# Substitutions in a nanobody against Addiction module component

The target is Addiction module component: MNKDLPKVALELWRADALVLFDWLQEIDLNAVPISHPAQKQALMDLLTRLEETDAAVATHEETDAAKAEVSQDMGW

The starting nanobody, numbered sequentially along its chain: QVQLVESGGGLVQAGGSLRLSCAASGSVSSIIFNGWYRQAPGKERELVAAIYSNSTAAYYADSVKGRFTISRDNAKNTVYLQMNSLKPEDTAVYYCAARLTGGTEKYWGQGTQVTVSS

Modelled complex:
């Protein structure tokens, strides 16, 4: 039975979404350290959800600006 | 830079199977995302299955998990959607889409009609 599964709503800062999307699509998801295959699947599901946001149409310049913004905001 | 052509749609009885194909040409080595979307009359287009070149795992919408399988044949530059246990609610126009590495737009096929009769 694959009827509507429970969902959780999450709001992300646009800059966070851009940084996450850029990272998740560039790394080798098959090589990410996991202790259970569901972790890899959850990352793939997250990447795909971000594909359906404005993150997927961001330019390299916008993504670089987002990285700078996130780093500065967190004090890193 | 990429052209996509869907095929394999048609009329099928509930419980039946269909296999859709999406043949890609052009800058195919740069494709990072392949997705199958569908749009039923009066509804918004929805993503039903997706693959990324950086993962062997695939995404599936809740309504199709366990019934649909997305796959890619790199030798043919073709993405498939195997649809089993079809239901009338799967009736829609199915579109394949691709996005290139570093690109800001998706490329779309023309769509192929799938009609599932009860």
């Amino acid at each position: 039975m694959n009827k509507d599964l429970p969902k959780v709503a999450l709001e992300l800062w646009r800059a966070d979404a851009l940084v996450l999307f850029d990272w998740l699509q560039e790394i080798d998801l098959n090589a990410v350290p996991i202790s259970h295959p569901a972790q890899k699947q959850a990352l793939m599901d997250l990447l795909t959800r971000l594909e359906e946001t404005d993150a997927a149409v961001a330019t390299h310049e916008e993504t670089d600006a987002a990285k700078a913004e996130v780093s500065q905001d967190m004090g890193w | 830079q990429v052209q996509l052509v869907e095929s394999g749609g048609g009329l099928v009885q509930a419980g039946g199977s269909l296999r859709l194909s999406c043949a890609a040409s052009g800058s195919v080595s740069s494709i990072i995302f392949n997705g199958w979307y569908r749009q039923a009359p009066g509804k918004e287009r929805e993503l039903v299955a997706a693959i990324y070149s950086n993962s062997t795992a695939a995404y599936y919408a809740d309504s199709v998990k366990g019934r649909f399988t997305i796959s890619r044949d790199n030798a043919k530059n073709t993405v498939y959607l195997q649809m089993n246990s079809l239901k009338p609610e799967d009736t829609a126009v199915y579109y394949c889409a691709a996005r290139l590495t570093g690109g800001t737009e998706k490329y779309w096929g023309q769509g192929t009609q799938v009609t599932v009769s009860s």

Every structure and effect described here is computed by a predictive model, and none is measured.

## S55G

Problem: Binder S55, in CDR2, rests against target L29. What happens when glycine replaces it?

Solution: Predicted binding is far weaker, and the starting design remains the parent, the base for further substitutions. The model cannot place the mutant reliably. Glycine probably gives up the L29 contact and loosens the loop.

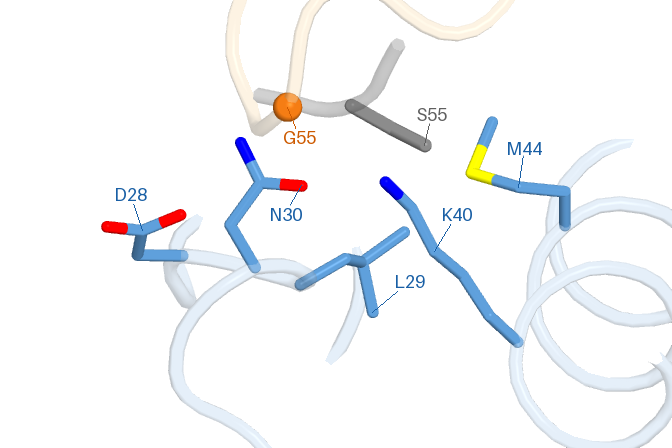
S55G near target D28, L29, N30, K40 and M44, with the old side chain gray, the new one orange and target residues blue. Throughout, dashed lines are the polar contacts of just the one model drawn; the text follows the consensus of the predictions, so the two can differ.

## R99I

Problem: In CDR3, binder R99 touches target F21, hydrogen-bonds to Q25 and forms a salt bridge with E51. Can isoleucine stand in?

Solution: The mutant is much less likely to bind, by the model, and is dropped. No dependable complex emerges, plausibly because isoleucine lacks arginine's reach, charge and hydrogen-bond donors.

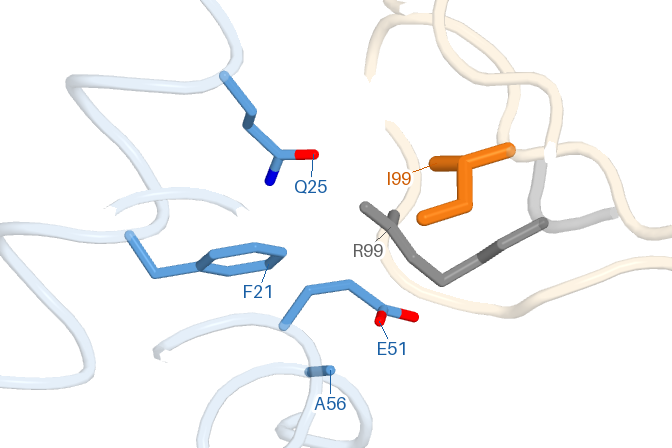
R99I with target F21, Q25, E51 and A56.

## F33G

Problem: The ring of binder F33, in CDR1, lies against target E51. What does removing it do?

Solution: Predicted binding weakens sharply, so F33 stays. The mutant's position on the target is uncertain. The ring may fill space beside E51 and support the neighboring binder loops.

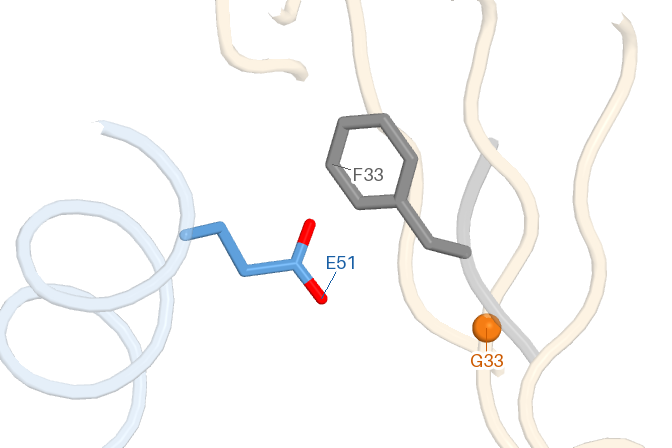
F33G beside target E51.

## T56R

Problem: Binder T56, in CDR2, touches target N30 and hydrogen-bonds to N30 and K40. How does arginine fare here?

Solution: Binding is predicted to be weaker, and the parent is kept. R56 makes no lasting contact, perhaps because target K40 repels it. Nearby, binder N54 loses its bonds to the target backbone at L24 and L29 while gaining one at E26, which suggests that the loop shifts.

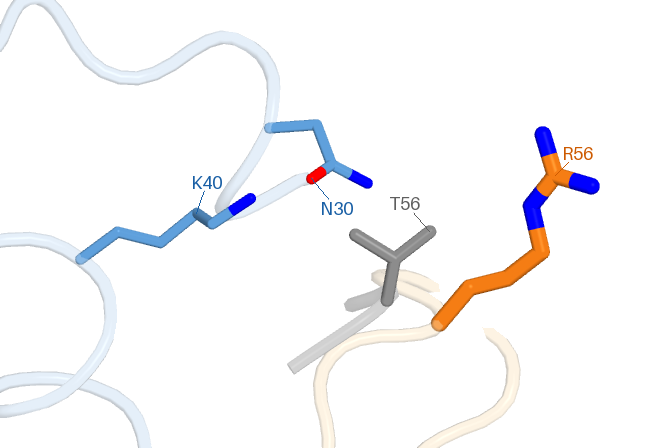
T56R with target N30 and K40.

## Y52S/A57F

Problem: In CDR2, binder Y52 lies across target M44, L47, T48 and E51 and hydrogen-bonds to E51, while binder A57 touches M44. What if the first shrinks and the second grows?

Solution: The model finds binding far less likely, and neither substitution is kept. It settles on no clear arrangement. Serine may leave a hollow or phenylalanine may crowd the target helix, but this mutant cannot separate the two.

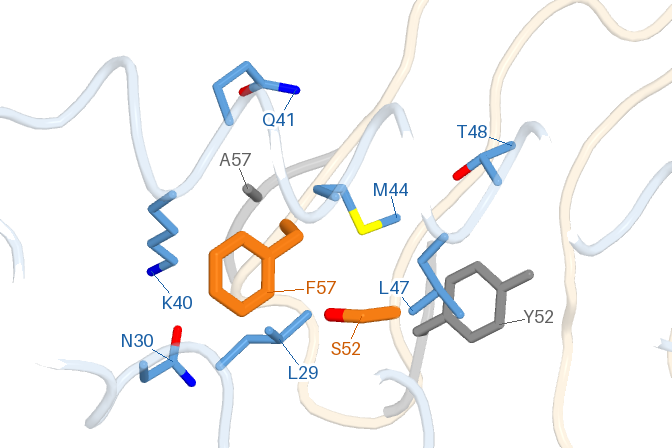
Y52S/A57F laid onto the parent's pose, with target residues including K40, Q41, M44, L47 and T48.

## A57N

Problem: Binder A57 meets target M44 with a methyl group. What follows from putting asparagine there, with Y52 intact?

Solution: Predicted binding is stronger, and this mutant becomes the parent. N57 keeps the M44 contact, reaches target K40 and hydrogen-bonds to Q41, although binder T56 loses its bond to K40. An amide seems to suit the polar residues bordering M44.

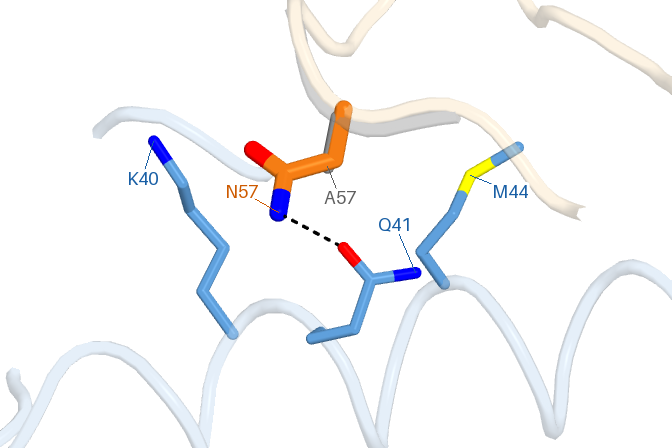
A57N with target K40, Q41 and M44.

## N57Q

Problem: Binder N57 now touches target K40 and M44 and bonds to Q41. Does lengthening it by one carbon matter?

Solution: Predicted binding is essentially unchanged, so N57 stays. Glutamine makes the same contacts, suggesting that the amide counts for more than its exact reach.

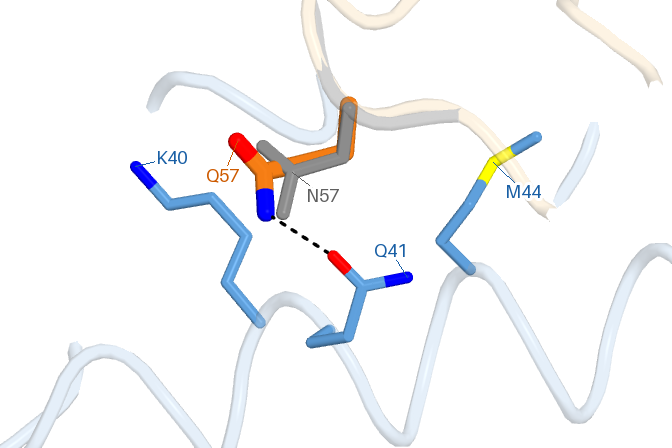
N57Q with target K40, Q41 and M44.

## I32V/N57D

Problem: Binder I32, in CDR1, leans on target Q25, and binder N57 engages K40, Q41 and M44. What comes of shortening one and making the other acidic?

Solution: The pair gives weaker predicted binding and is set aside. V32 only grazes Q25. D57 forms a salt bridge with K40 but loses M44 and Q41, and binder R99 loses its bond to Q25. The new charge pair apparently does not repay these losses, though either substitution could be responsible.

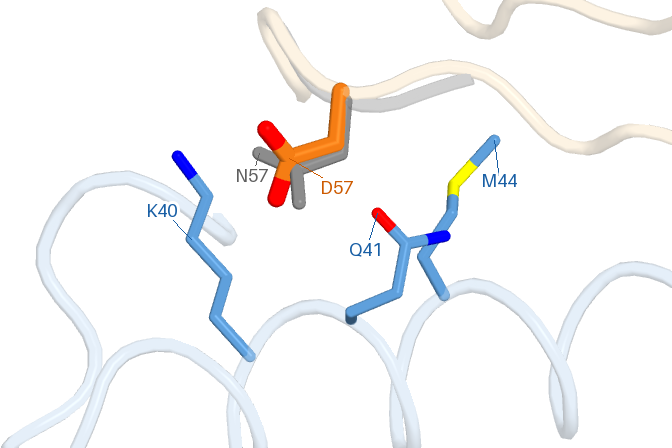
N57D with target K40, Q41 and M44.

## I32R/T56D

Problem: Binder I32 touches target Q25, while binder T56 sits against target N30 and bonds to it through backbone and side chain. What happens when both become charged?

Solution: By the model, this mutant is more likely to bind, and both substitutions join A57N in the parent. R32 meets target F21 and forms a salt bridge with E51. D56 stays against N30, keeping the backbone bond but losing the side-chain one. Each charge plausibly suits its surroundings, arginine near target acids and aspartate near K40, but neither can be credited alone.

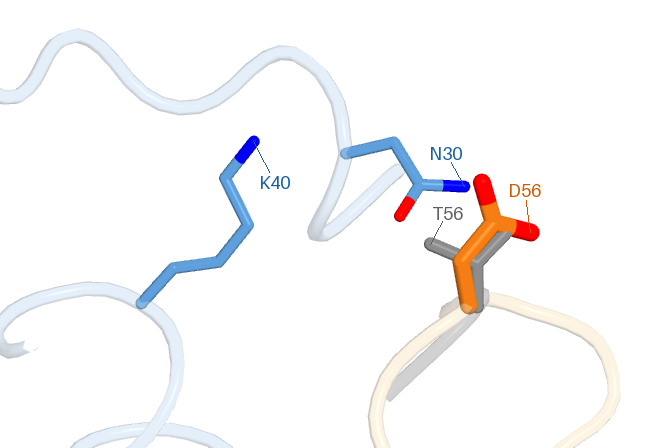
T56D with target N30 and K40.

## A58H

Problem: Binder A58, in CDR2, hydrogen-bonds to target Q41 through its backbone. What does histidine change?

Solution: The model rates binding about the same, and the parent keeps A58. H58 preserves the backbone bond and adds no contact, so this side chain probably contributes little.

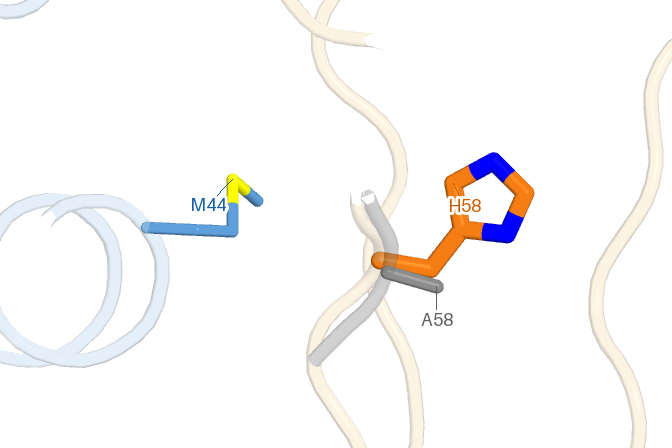
A58H near target M44.

## F33S

Problem: Binder F33 still rests on target E51. Would a small, polar serine suit that acidic neighbor?

Solution: Modelled binding is much weaker, and the parent stands. The mutant has no trustworthy placement on the target. A hydroxyl seems no substitute for the ring's bulk.

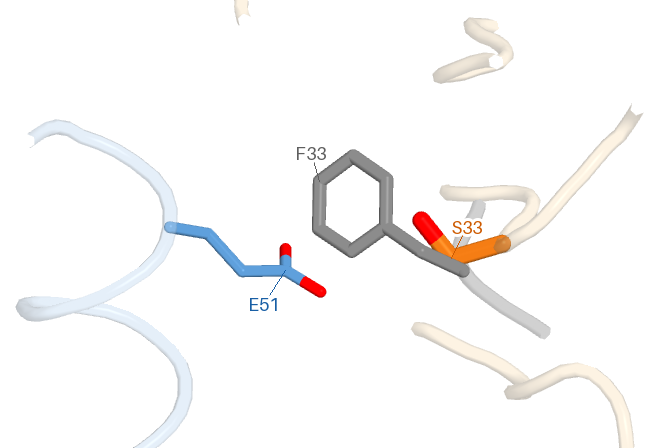
F33S beside target E51.

## F33K

Problem: Lysine in place of binder F33 puts a positive charge where the ring meets target E51. How does that trade work out?

Solution: The mutant is far less likely to bind, by the model, and is discarded. No reliable complex appears. Binder R32, R99 and K106 already pair with E51 in the parent, so another positive charge may offer little in return for the ring.

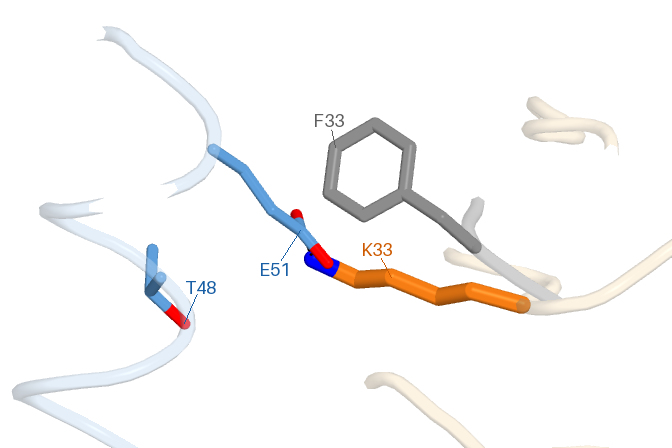
F33K with target T48 and E51.

## Y52G

Problem: Binder Y52 spans target M44, L47, T48 and E51. What is the effect of glycine here, with no accompanying substitution?

Solution: Predicted binding falls steeply, so Y52 is retained. The model cannot position the mutant with confidence. Losing tyrosine is enough to do the damage, probably because its ring covers the target helix while its hydroxyl holds E51.

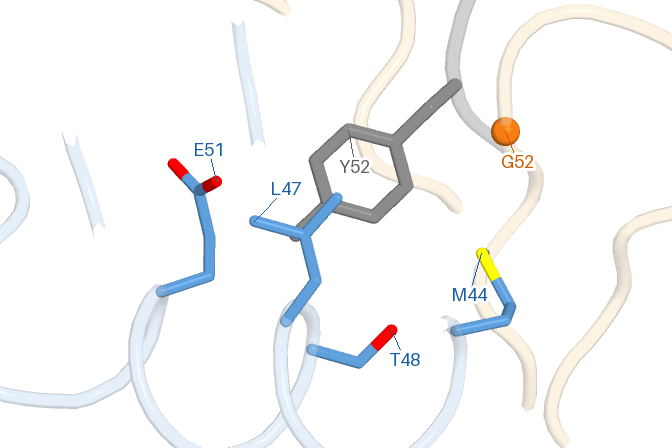
Y52G laid onto the parent's pose, with target M44, L47, T48 and E51.

## F33L/A50G

Problem: Binder F33 contacts target E51, and binder A50, in CDR2, just brushes target M44 and T48. How do leucine and glycine compare?

Solution: Binding is predicted to be far weaker, and neither is carried forward. L33 still touches E51, G50 has no stable contact, and binder K65 leaves target L5. These modest changes do not explain so large a drop. The flat ring or the alanine methyl may support the binder's own shape.

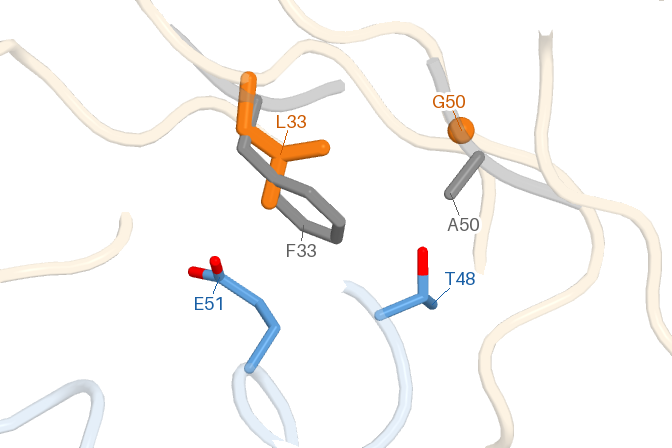
F33L/A50G with target T48 and E51.

## Y59L

Problem: Binder Y59, in CDR2, lies along target D45, T48 and R49 and hydrogen-bonds to R49. What does leucine do in its place?

Solution: It makes predicted binding much weaker, leaving the parent as it was. L59 keeps D45 and T48 but loses R49. Elsewhere, binder D62 loses its salt bridge with target K7, and binder K65 and T104 part from target L5 and V57. Tyrosine's reach to R49 may help seat the whole nanobody.

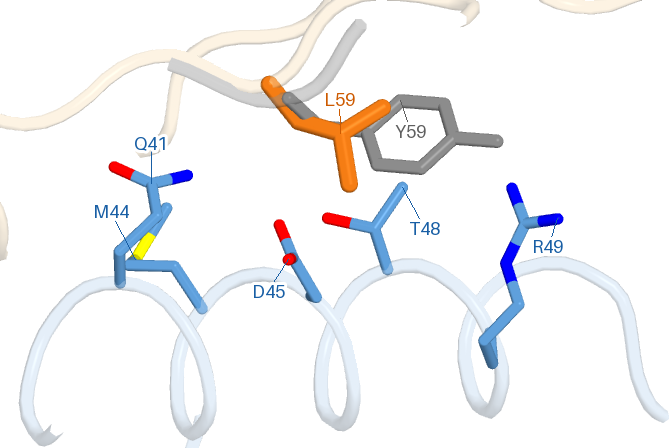
Y59L with target Q41, M44, D45, T48 and R49.

## S55A

Problem: Binder S55 touches target L29. What happens when it loses only its hydroxyl?

Solution: Predicted binding strengthens, and S55A enters the parent. A55 still meets L29, while binder D56 gains a salt bridge with target K40 and binder N57 bonds to the K40 backbone. A methyl probably suits the nonpolar leucine better than serine does, while preserving packing and loop stiffness that glycine would lose.

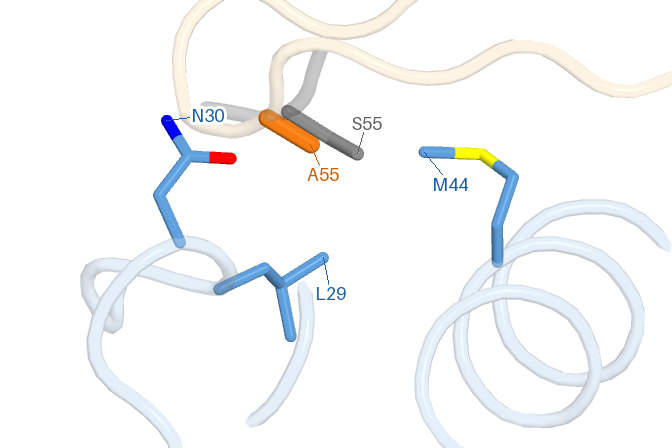
S55A with target L29, N30 and M44.

## N54V

Problem: In CDR2, binder N54 hydrogen-bonds to the target backbone at L24, Q25 and I27, touches Q25 and L29, and pairs backbone to backbone with L29. How does valine fare?

Solution: The model judges binding less likely, so N54 stays. V54 retains only the backbone pairing with L29, and binder N57 loses its bond to target K40. Although similar in size, valine lacks the amide that appears to cap the end of this target helix.

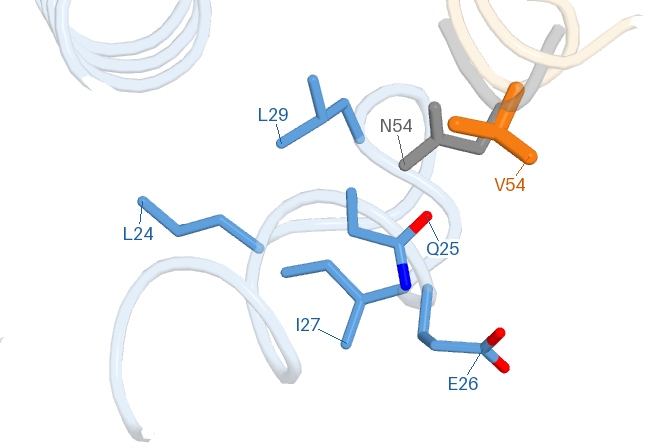
N54V with target L24, Q25, E26, I27 and L29.

## R32Y/Y59W

Problem: In the current parent, binder R32 bonds to the backbone of target Q25 and forms a salt bridge with E26. Binder Y59 touches target D45 and T48 and bonds to R49. What do tyrosine and tryptophan bring?

Solution: Predicted binding is far weaker, and both are rejected. Y32 rests on Q25 without arginine's polar bonds. W59 touches D45, T48 and R49 but lacks the hydrogen bond, and binder Y52 switches its bond from target E51 to T48. Lost polar pairing is a likely cause, though each substitution's share is unknown.

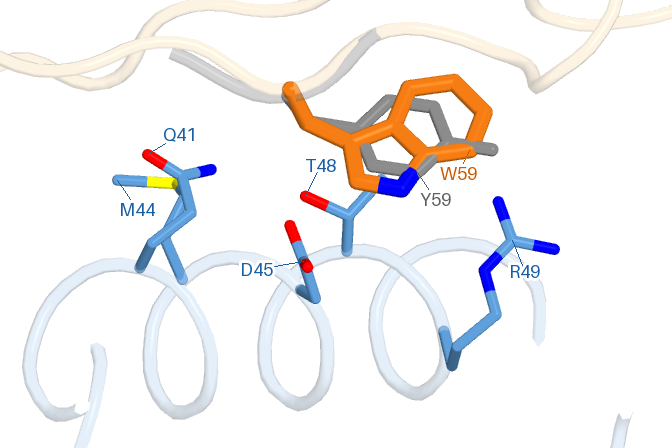
Y59W with target Q41, M44, D45, T48 and R49.

## I32R/S55A/T56D/A57N

The best design carries these substitutions, and its predicted binding is far stronger than that of the starting nanobody: QVQLVESGGGLVQAGGSLRLSCAASGSVSSIRFNGWYRQAPGKERELVAAIYSNADNAYYADSVKGRFTISRDNAKNTVYLQMNSLKPEDTAVYYCAARLTGGTEKYWGQGTQVTVSS

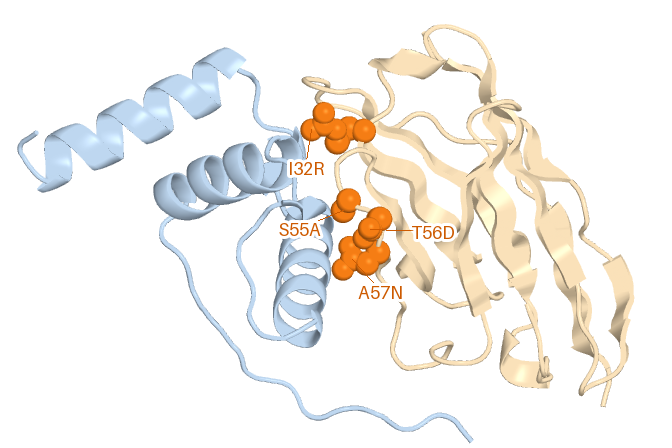
The whole final complex, with the target pale blue, the binder pale orange and the I32R/S55A/T56D/A57N side chains as orange spheres.

The predictions favor aromatic binder residues against the target helix that runs through M44 to E52: phenylalanine at 33, and tyrosines at 52 and 59 whose hydroxyls reach target E51 and R49. They also favor binder R99, which pairs with E51 and touches target F21. Binder Y37, L47, D62, T104 and K106 make further contacts, but no mutant tests them.

In the binder's CDR2 loop, the model prefers asparagine at 54 to bond with the target backbone, alanine at 55 against target L29, and a neutral amide at 57 beside target K40 and M44. Position 58 accepts alanine or histidine. Binder R32 and D56 are favored as a pair, and in the final complex they meet opposite charges at target E26 and K40.

The predictions argue against removing the rings at binder positions 33, 52 and 59, swapping N54 or R99 for a branched nonpolar residue, putting glycine at 55, or placing arginine at 56 next to target K40.